# Side-chain replacements in a minibinder against an Hsp20 family small heat shock protein

Target, an Hsp20 family small heat shock protein: MYRPLKYYSDEFMKNINNRAKEIMTFMYPPVTMYEDNGYIGIEADLPGFSREDIKVTLEKNAIVIRAEREIKPEGTVFENQRPEKVFKRMSLPMEVDTEQEFSAKYNDGVLSLKIPVKNVKTVKIE

Starting minibinder: SWEEAKRRMREVLRLLYRDVEEEGLSEDLKIAAFTYALAPSGTPKDPAEAARRAVAAVRAGSDEALDRFIEELRRMSQ

All structures and binding outcomes described here came from computation rather than experiment.

## 1. L29E

Leu29, in binder helix 2, rested against target Tyr8. L29E was predicted to be helpful, and the variant became the baseline. The glutamate met target Tyr2 and hydrogen-bonded to Tyr8 and the Arg3 backbone. These bonds apparently outweighed the loss of some hydrophobic contacts elsewhere.

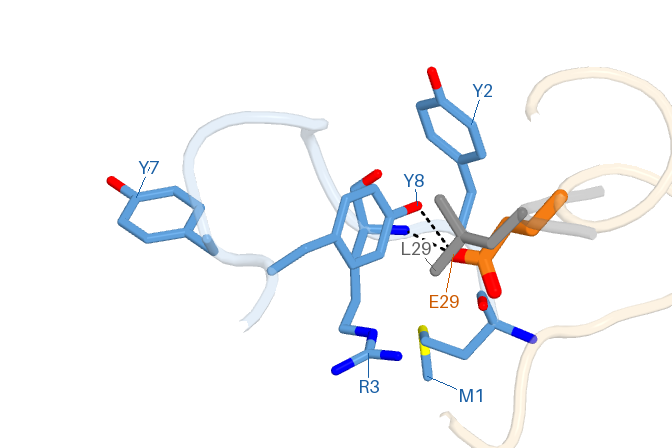
L29E, with the old side chain gray, the new one orange, and target residues including Tyr2, Arg3 and Tyr8 blue. These views use one predicted model apiece and draw its polar contacts as dashes; the description keeps to bonds found in a majority of the models.

## 2. A5F and E23Q

In binder helix 1, Ala5 lay against target Phe26 and Phe87, while Glu23 hydrogen-bonded to target Ser9 and touched Phe12. With A5F and E23Q, predicted binding was greatly reduced. The phenylalanine retained only Phe26, and the glutamine only Phe12. Crowding at position 5 or the missing Ser9 bonds could have been responsible.

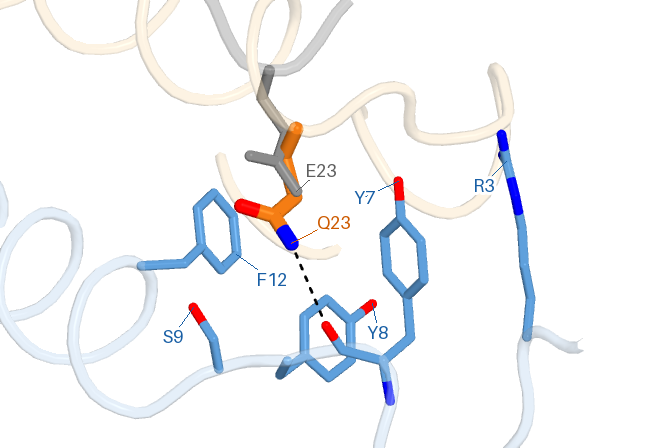
E23Q beside target Tyr8, Ser9 and Phe12.

## 3. L25D and L38K

L25D replaced a binder loop leucine touching target Tyr8 and Phe12, and L38K a helix 2 leucine touching target Ile23. The pair was predicted to be severely harmful. No reliable binding arrangement emerged, plausibly because charged groups are costly to bury against hydrophobic surfaces.

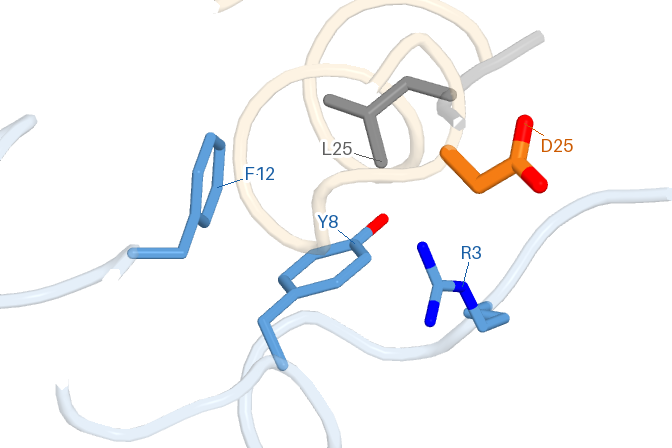
L25D superimposed on the baseline pose, near target Arg3, Tyr8 and Phe12.

## 4. A37L

Ala37 of binder helix 2 sat against target Ala20. The A37L variant was predicted to bind worse. Leucine additionally reached target Arg19 and Ile23, but binder Leu16 and Leu38 lost their respective contacts with those residues, suggesting that the extra bulk displaced its neighbors.

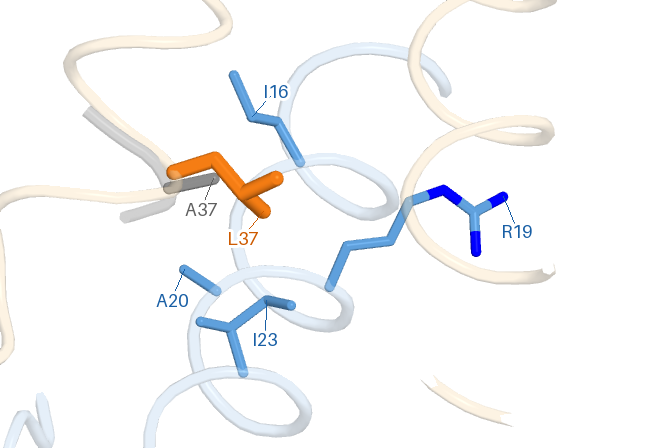
A37L among target Ile16, Arg19, Ala20 and Ile23.

## 5. A5M and D19G

In binder helix 1, A5M replaced the alanine facing target Phe26 and Phe87, and D19G an aspartate that touched target Phe12 and Asn15 and formed a salt bridge with Arg19. Predicted binding was reduced. Methionine kept both aromatic partners, whereas glycine gave up the bridge and may also have destabilized the helix.

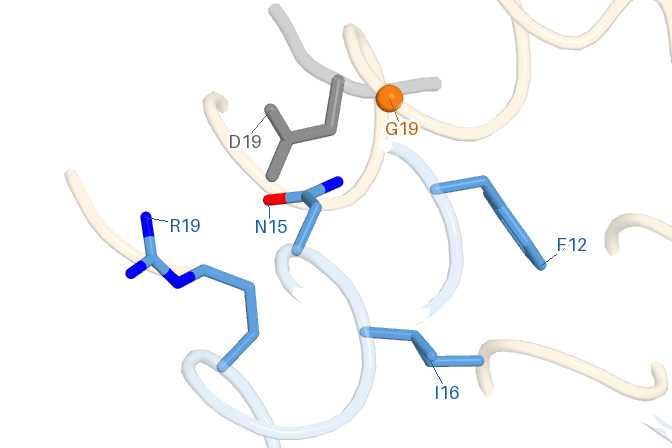
D19G opposite target Phe12, Asn15 and Arg19.

## 6. A33S

Ala33, in binder helix 2, only grazed target Phe12. A33S was predicted to be neutral and was not retained. Serine brushed target Phe12 and Ile16, probably remaining too small to engage either.

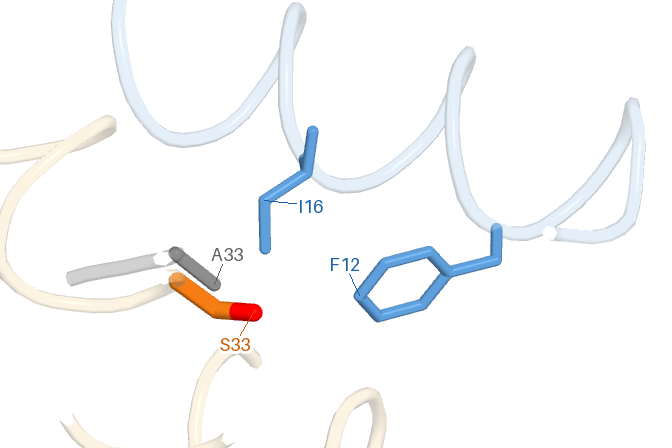
A33S near target Phe12 and Ile16.

## 7. E23S and S41E

E23S shortened the binder glutamate that engaged target Ser9 and Phe12, while S41E replaced a loop serine at the edge of target Met27. Together they were predicted to be deleterious. Binder Ser23 touched only Phe12, and Glu41 found no consistent partner. Losing the Ser9 hydrogen bonds was again a possible cause.

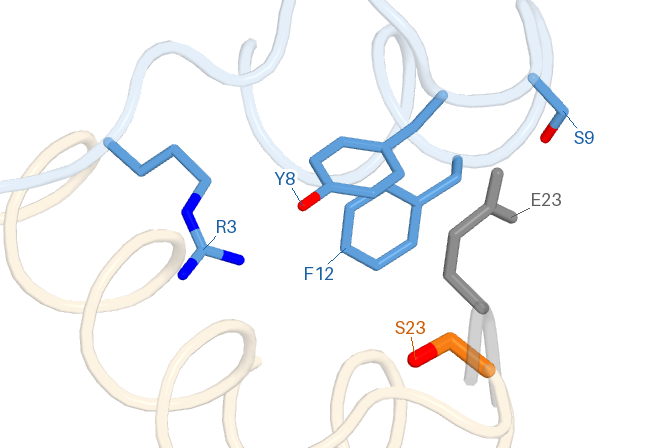
E23S with target Tyr8, Ser9 and Phe12.

## 8. A33I and L38F

A33I and L38F enlarged two binder helix 2 residues, the first skimming target Phe12 and the second contacting Ile23. Predicted binding improved, and both replacements entered the baseline. Isoleucine fitted against target Tyr8, Phe12 and Ile16, while phenylalanine spanned Ile23 and Met27. Greater hydrophobic burial was the likely reason, although the two contributions could not be separated.

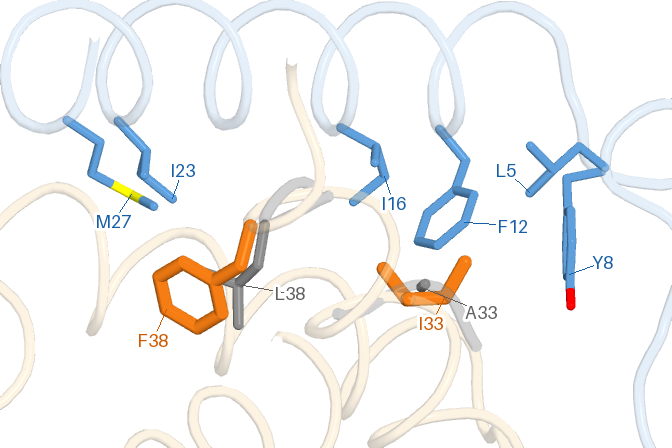
A33I and L38F with target Tyr8, Phe12, Ile16, Ile23 and Met27.

## 9. S41F and Q78Y

Binder loop residue Ser41 now lacked a stable partner, while terminal Gln78 touched target Met90 and hydrogen-bonded to the Ser91 backbone. S41F with Q78Y was predicted to be harmful. Phenylalanine made no lasting contact, tyrosine shifted to target Val31, and binder Ser77 lost its backbone bond to target Lys88. The binder's tail was probably less well anchored.

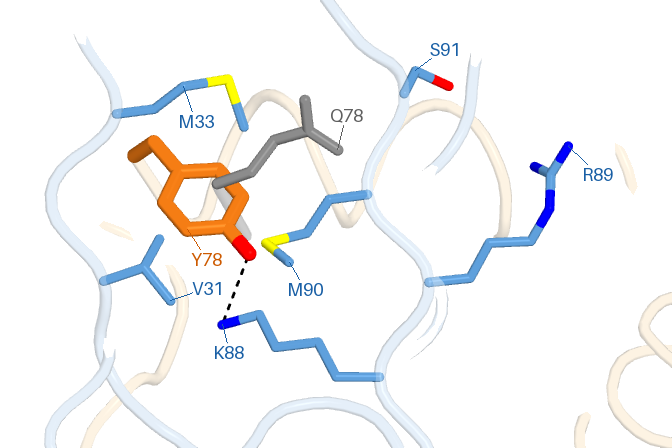
Q78Y near target Val31, Lys88, Met90 and Ser91.

## 10. E29R

In this baseline, binder Glu29 lay against target Arg3. Reversing its charge with E29R reduced predicted binding. Arginine made only glancing contact with target Tyr8, and binder Phe38 lost target Met27. Repulsion from Arg3 may have contributed.

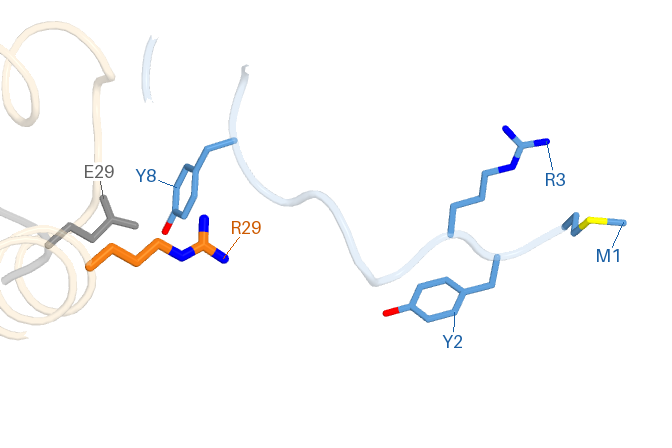
E29R alongside target Tyr2, Arg3 and Tyr8.

## 11. D19Y and I33D

D19Y replaced the binder's salt-bridge partner for target Arg19, and I33D the isoleucine covering target Tyr8, Phe12 and Ile16. This variant was predicted to bind far worse. It could not be placed with confidence, perhaps because it both removed a charge pair and put a carboxylate against a hydrophobic patch.

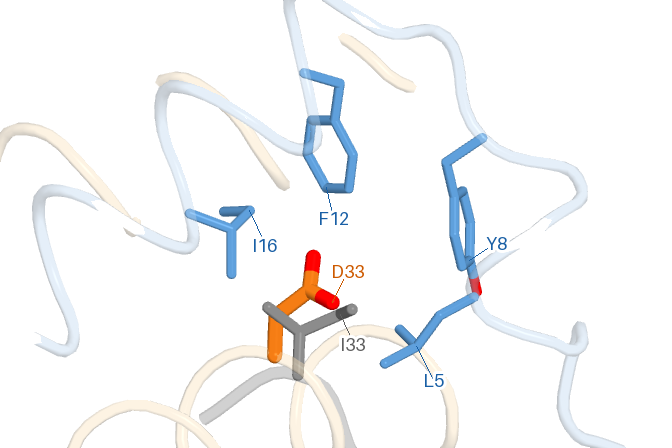
I33D superimposed on the baseline pose, near target Tyr8, Phe12 and Ile16.

## 12. R8E and L25K

Arg8 of binder helix 1 formed a salt bridge with target Glu22, and binder Leu25 lightly contacted target Tyr8 and Phe12. R8E with L25K was predicted to be strongly deleterious. Glutamate merely brushed target Phe26, while lysine leaned on Tyr8. The broken bridge and the new charge beside aromatic rings were both plausible causes.

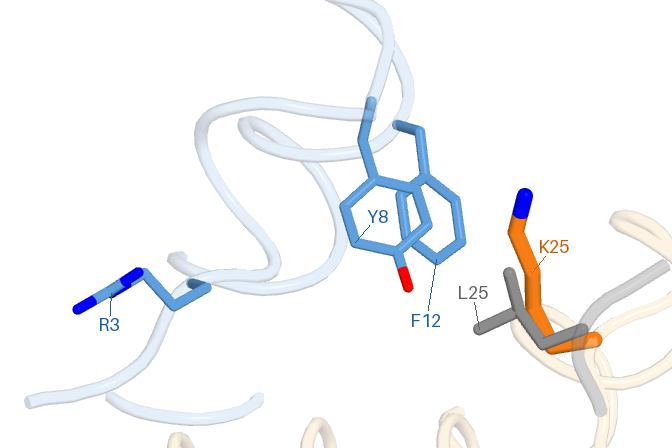
L25K beside target Arg3, Tyr8 and Phe12.

## 13. E29L and I33E

Binder Glu29 touched target Arg3, and binder Ile33 covered target Tyr8, Phe12 and Ile16. E29L and I33E together reduced predicted binding. Leucine moved to target Pro4. The new glutamate lost Ile16 but kept both rings, paired with Arg3 and hydrogen-bonded to Tyr8. Those bonds may not have repaid the cost of burying a charge and giving up Glu29.

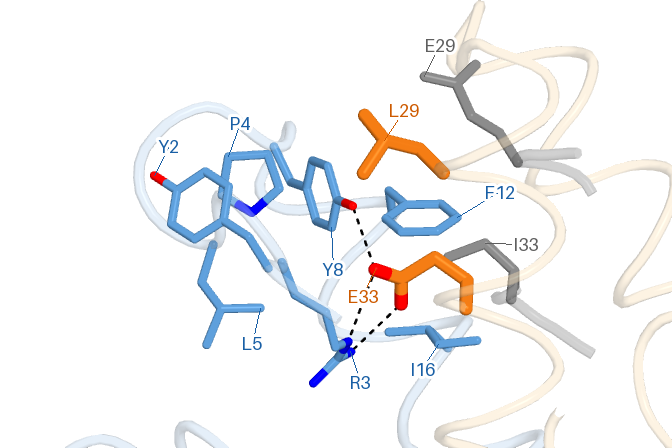
I33E and E29L with target Arg3, Pro4, Tyr8, Phe12 and Ile16.

## 14. T43V and P44L

In the binder loop after helix 2, Thr43 contacted target Pro30, and Pro44 contacted target Met27. T43V with P44L was predicted to be beneficial, and both were carried forward. Valine reached Met27 as well as Pro30, and leucine stayed on Met27. A more hydrophobic loop presumably suited this nonpolar surface, though removing proline may also have mattered.

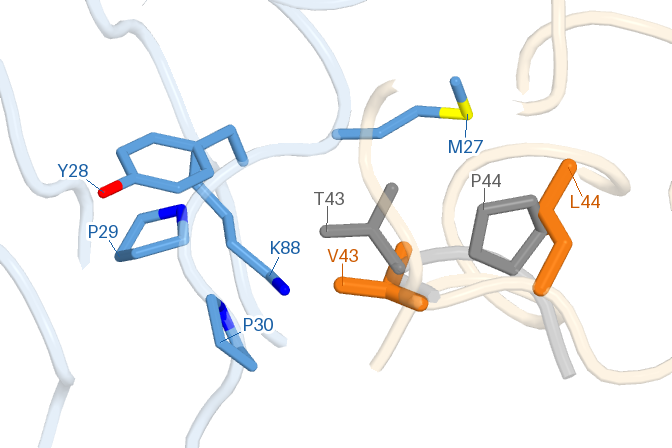
T43V and P44L near target Met27, Tyr28, Pro29 and Pro30.

## 15. L16W and S77V

Leu16 in binder helix 1 rested on target Arg19. Ser77 in helix 4 touched target Met27 and bonded through its backbone to Lys88. L16W with S77V sharply reduced predicted binding. Tryptophan contacted target Ile16, Arg19, Ala20 and Ile23 and bonded to the Ile16 backbone, while valine touched only target Pro30. Binder Ala5, Ile33 and Tyr36 all lost contacts, suggesting that the large ring disturbed the surrounding fit; the missing Lys88 bond may have added to the cost.

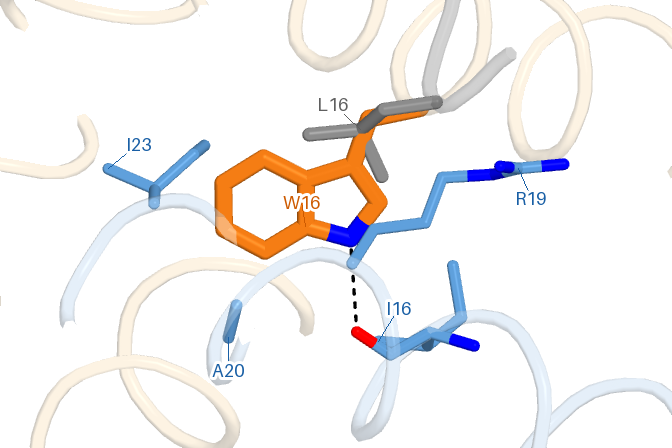
L16W among target Ile16, Arg19, Ala20 and Ile23.

## 16. L73K

Leu73 of binder helix 4 lay against target Met27. L73K was predicted to be harmful. Lysine scarcely reached target Phe26, binder Ser77 lost target Met27 and Lys88, and binder Gln78 lost target Met90. Leucine therefore seemed both to cover Met27 and to position the tail.

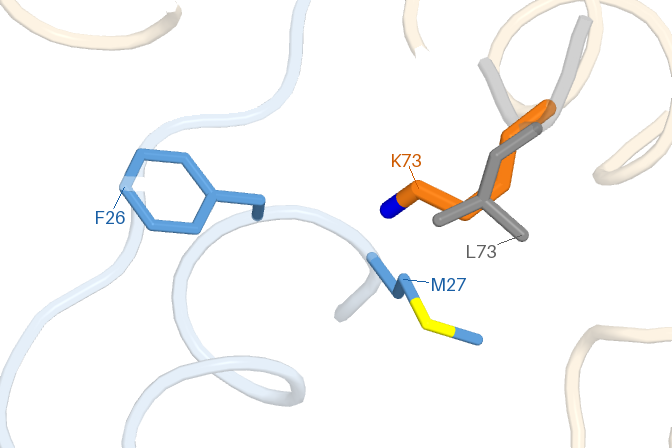
L73K next to target Phe26 and Met27.

## 17. L15E and R74E

Leu15 in binder helix 1 touched target Arg19, while Arg74 in helix 4 lay against the like-charged target Arg89 and hydrogen-bonded to Ser91. L15E with R74E left predicted binding essentially unchanged, and the baseline was kept. Each glutamate formed a salt bridge with its neighboring target arginine, and binder Glu74 also bonded to Ser91. The contacts did not explain the absence of a gain.

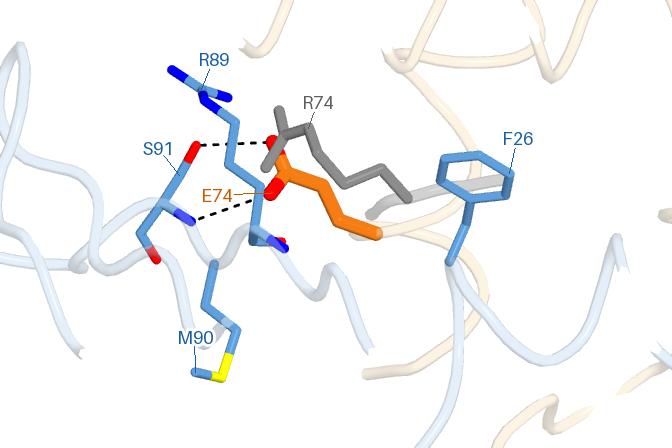
R74E beside target Arg89, Met90 and Ser91.

## The best design and the target's preferences

The best design was variant 14, which carried L29E, A33I, L38F, T43V and P44L. It had a confidently modelled interface and was predicted to bind far better than the start.

Its sequence: SWEEAKRRMREVLRLLYRDVEEEGLSEDEKIAIFTYAFAPSGVLKDPAEAARRAVAAVRAGSDEALDRFIEELRRMSQ

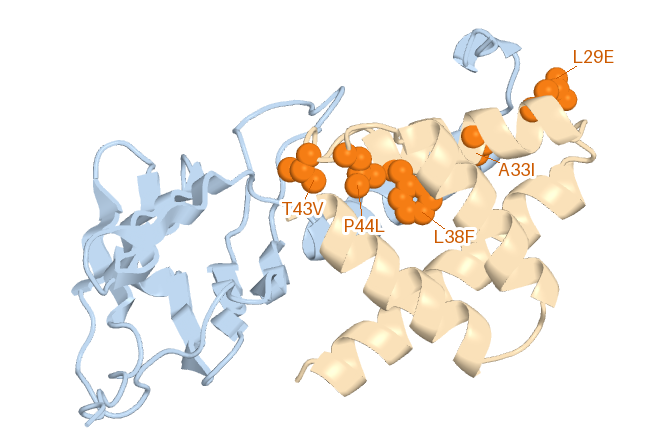
The whole final complex, with the target pale blue, the binder pale orange and side chains differing from the start as orange spheres.

The predictions favored hydrophobic coverage of two target patches: Tyr8, Phe12 and Ile16, met by binder Ile33, and Ile23, Met27 and Pro30, met by binder Phe38, Val43, Leu44 and Leu73. Around these, they favored binder Glu29 near target Arg3, and designs keeping the salt bridges from binder Arg8 and Asp19 to target Glu22 and Arg19. The preferred designs also retained binder Glu23 and the hydrogen bonds of binder Ser77 and Gln78 to the target strand.

The predictions disfavored leucine at binder position 37 and positive charge at 29 or 73. On the less certain evidence of paired replacements, they also disfavored extra bulk at 5 or 16 and charge at 25, 33 or 38. Additional contacts or salt bridges were not in themselves enough to improve predicted binding.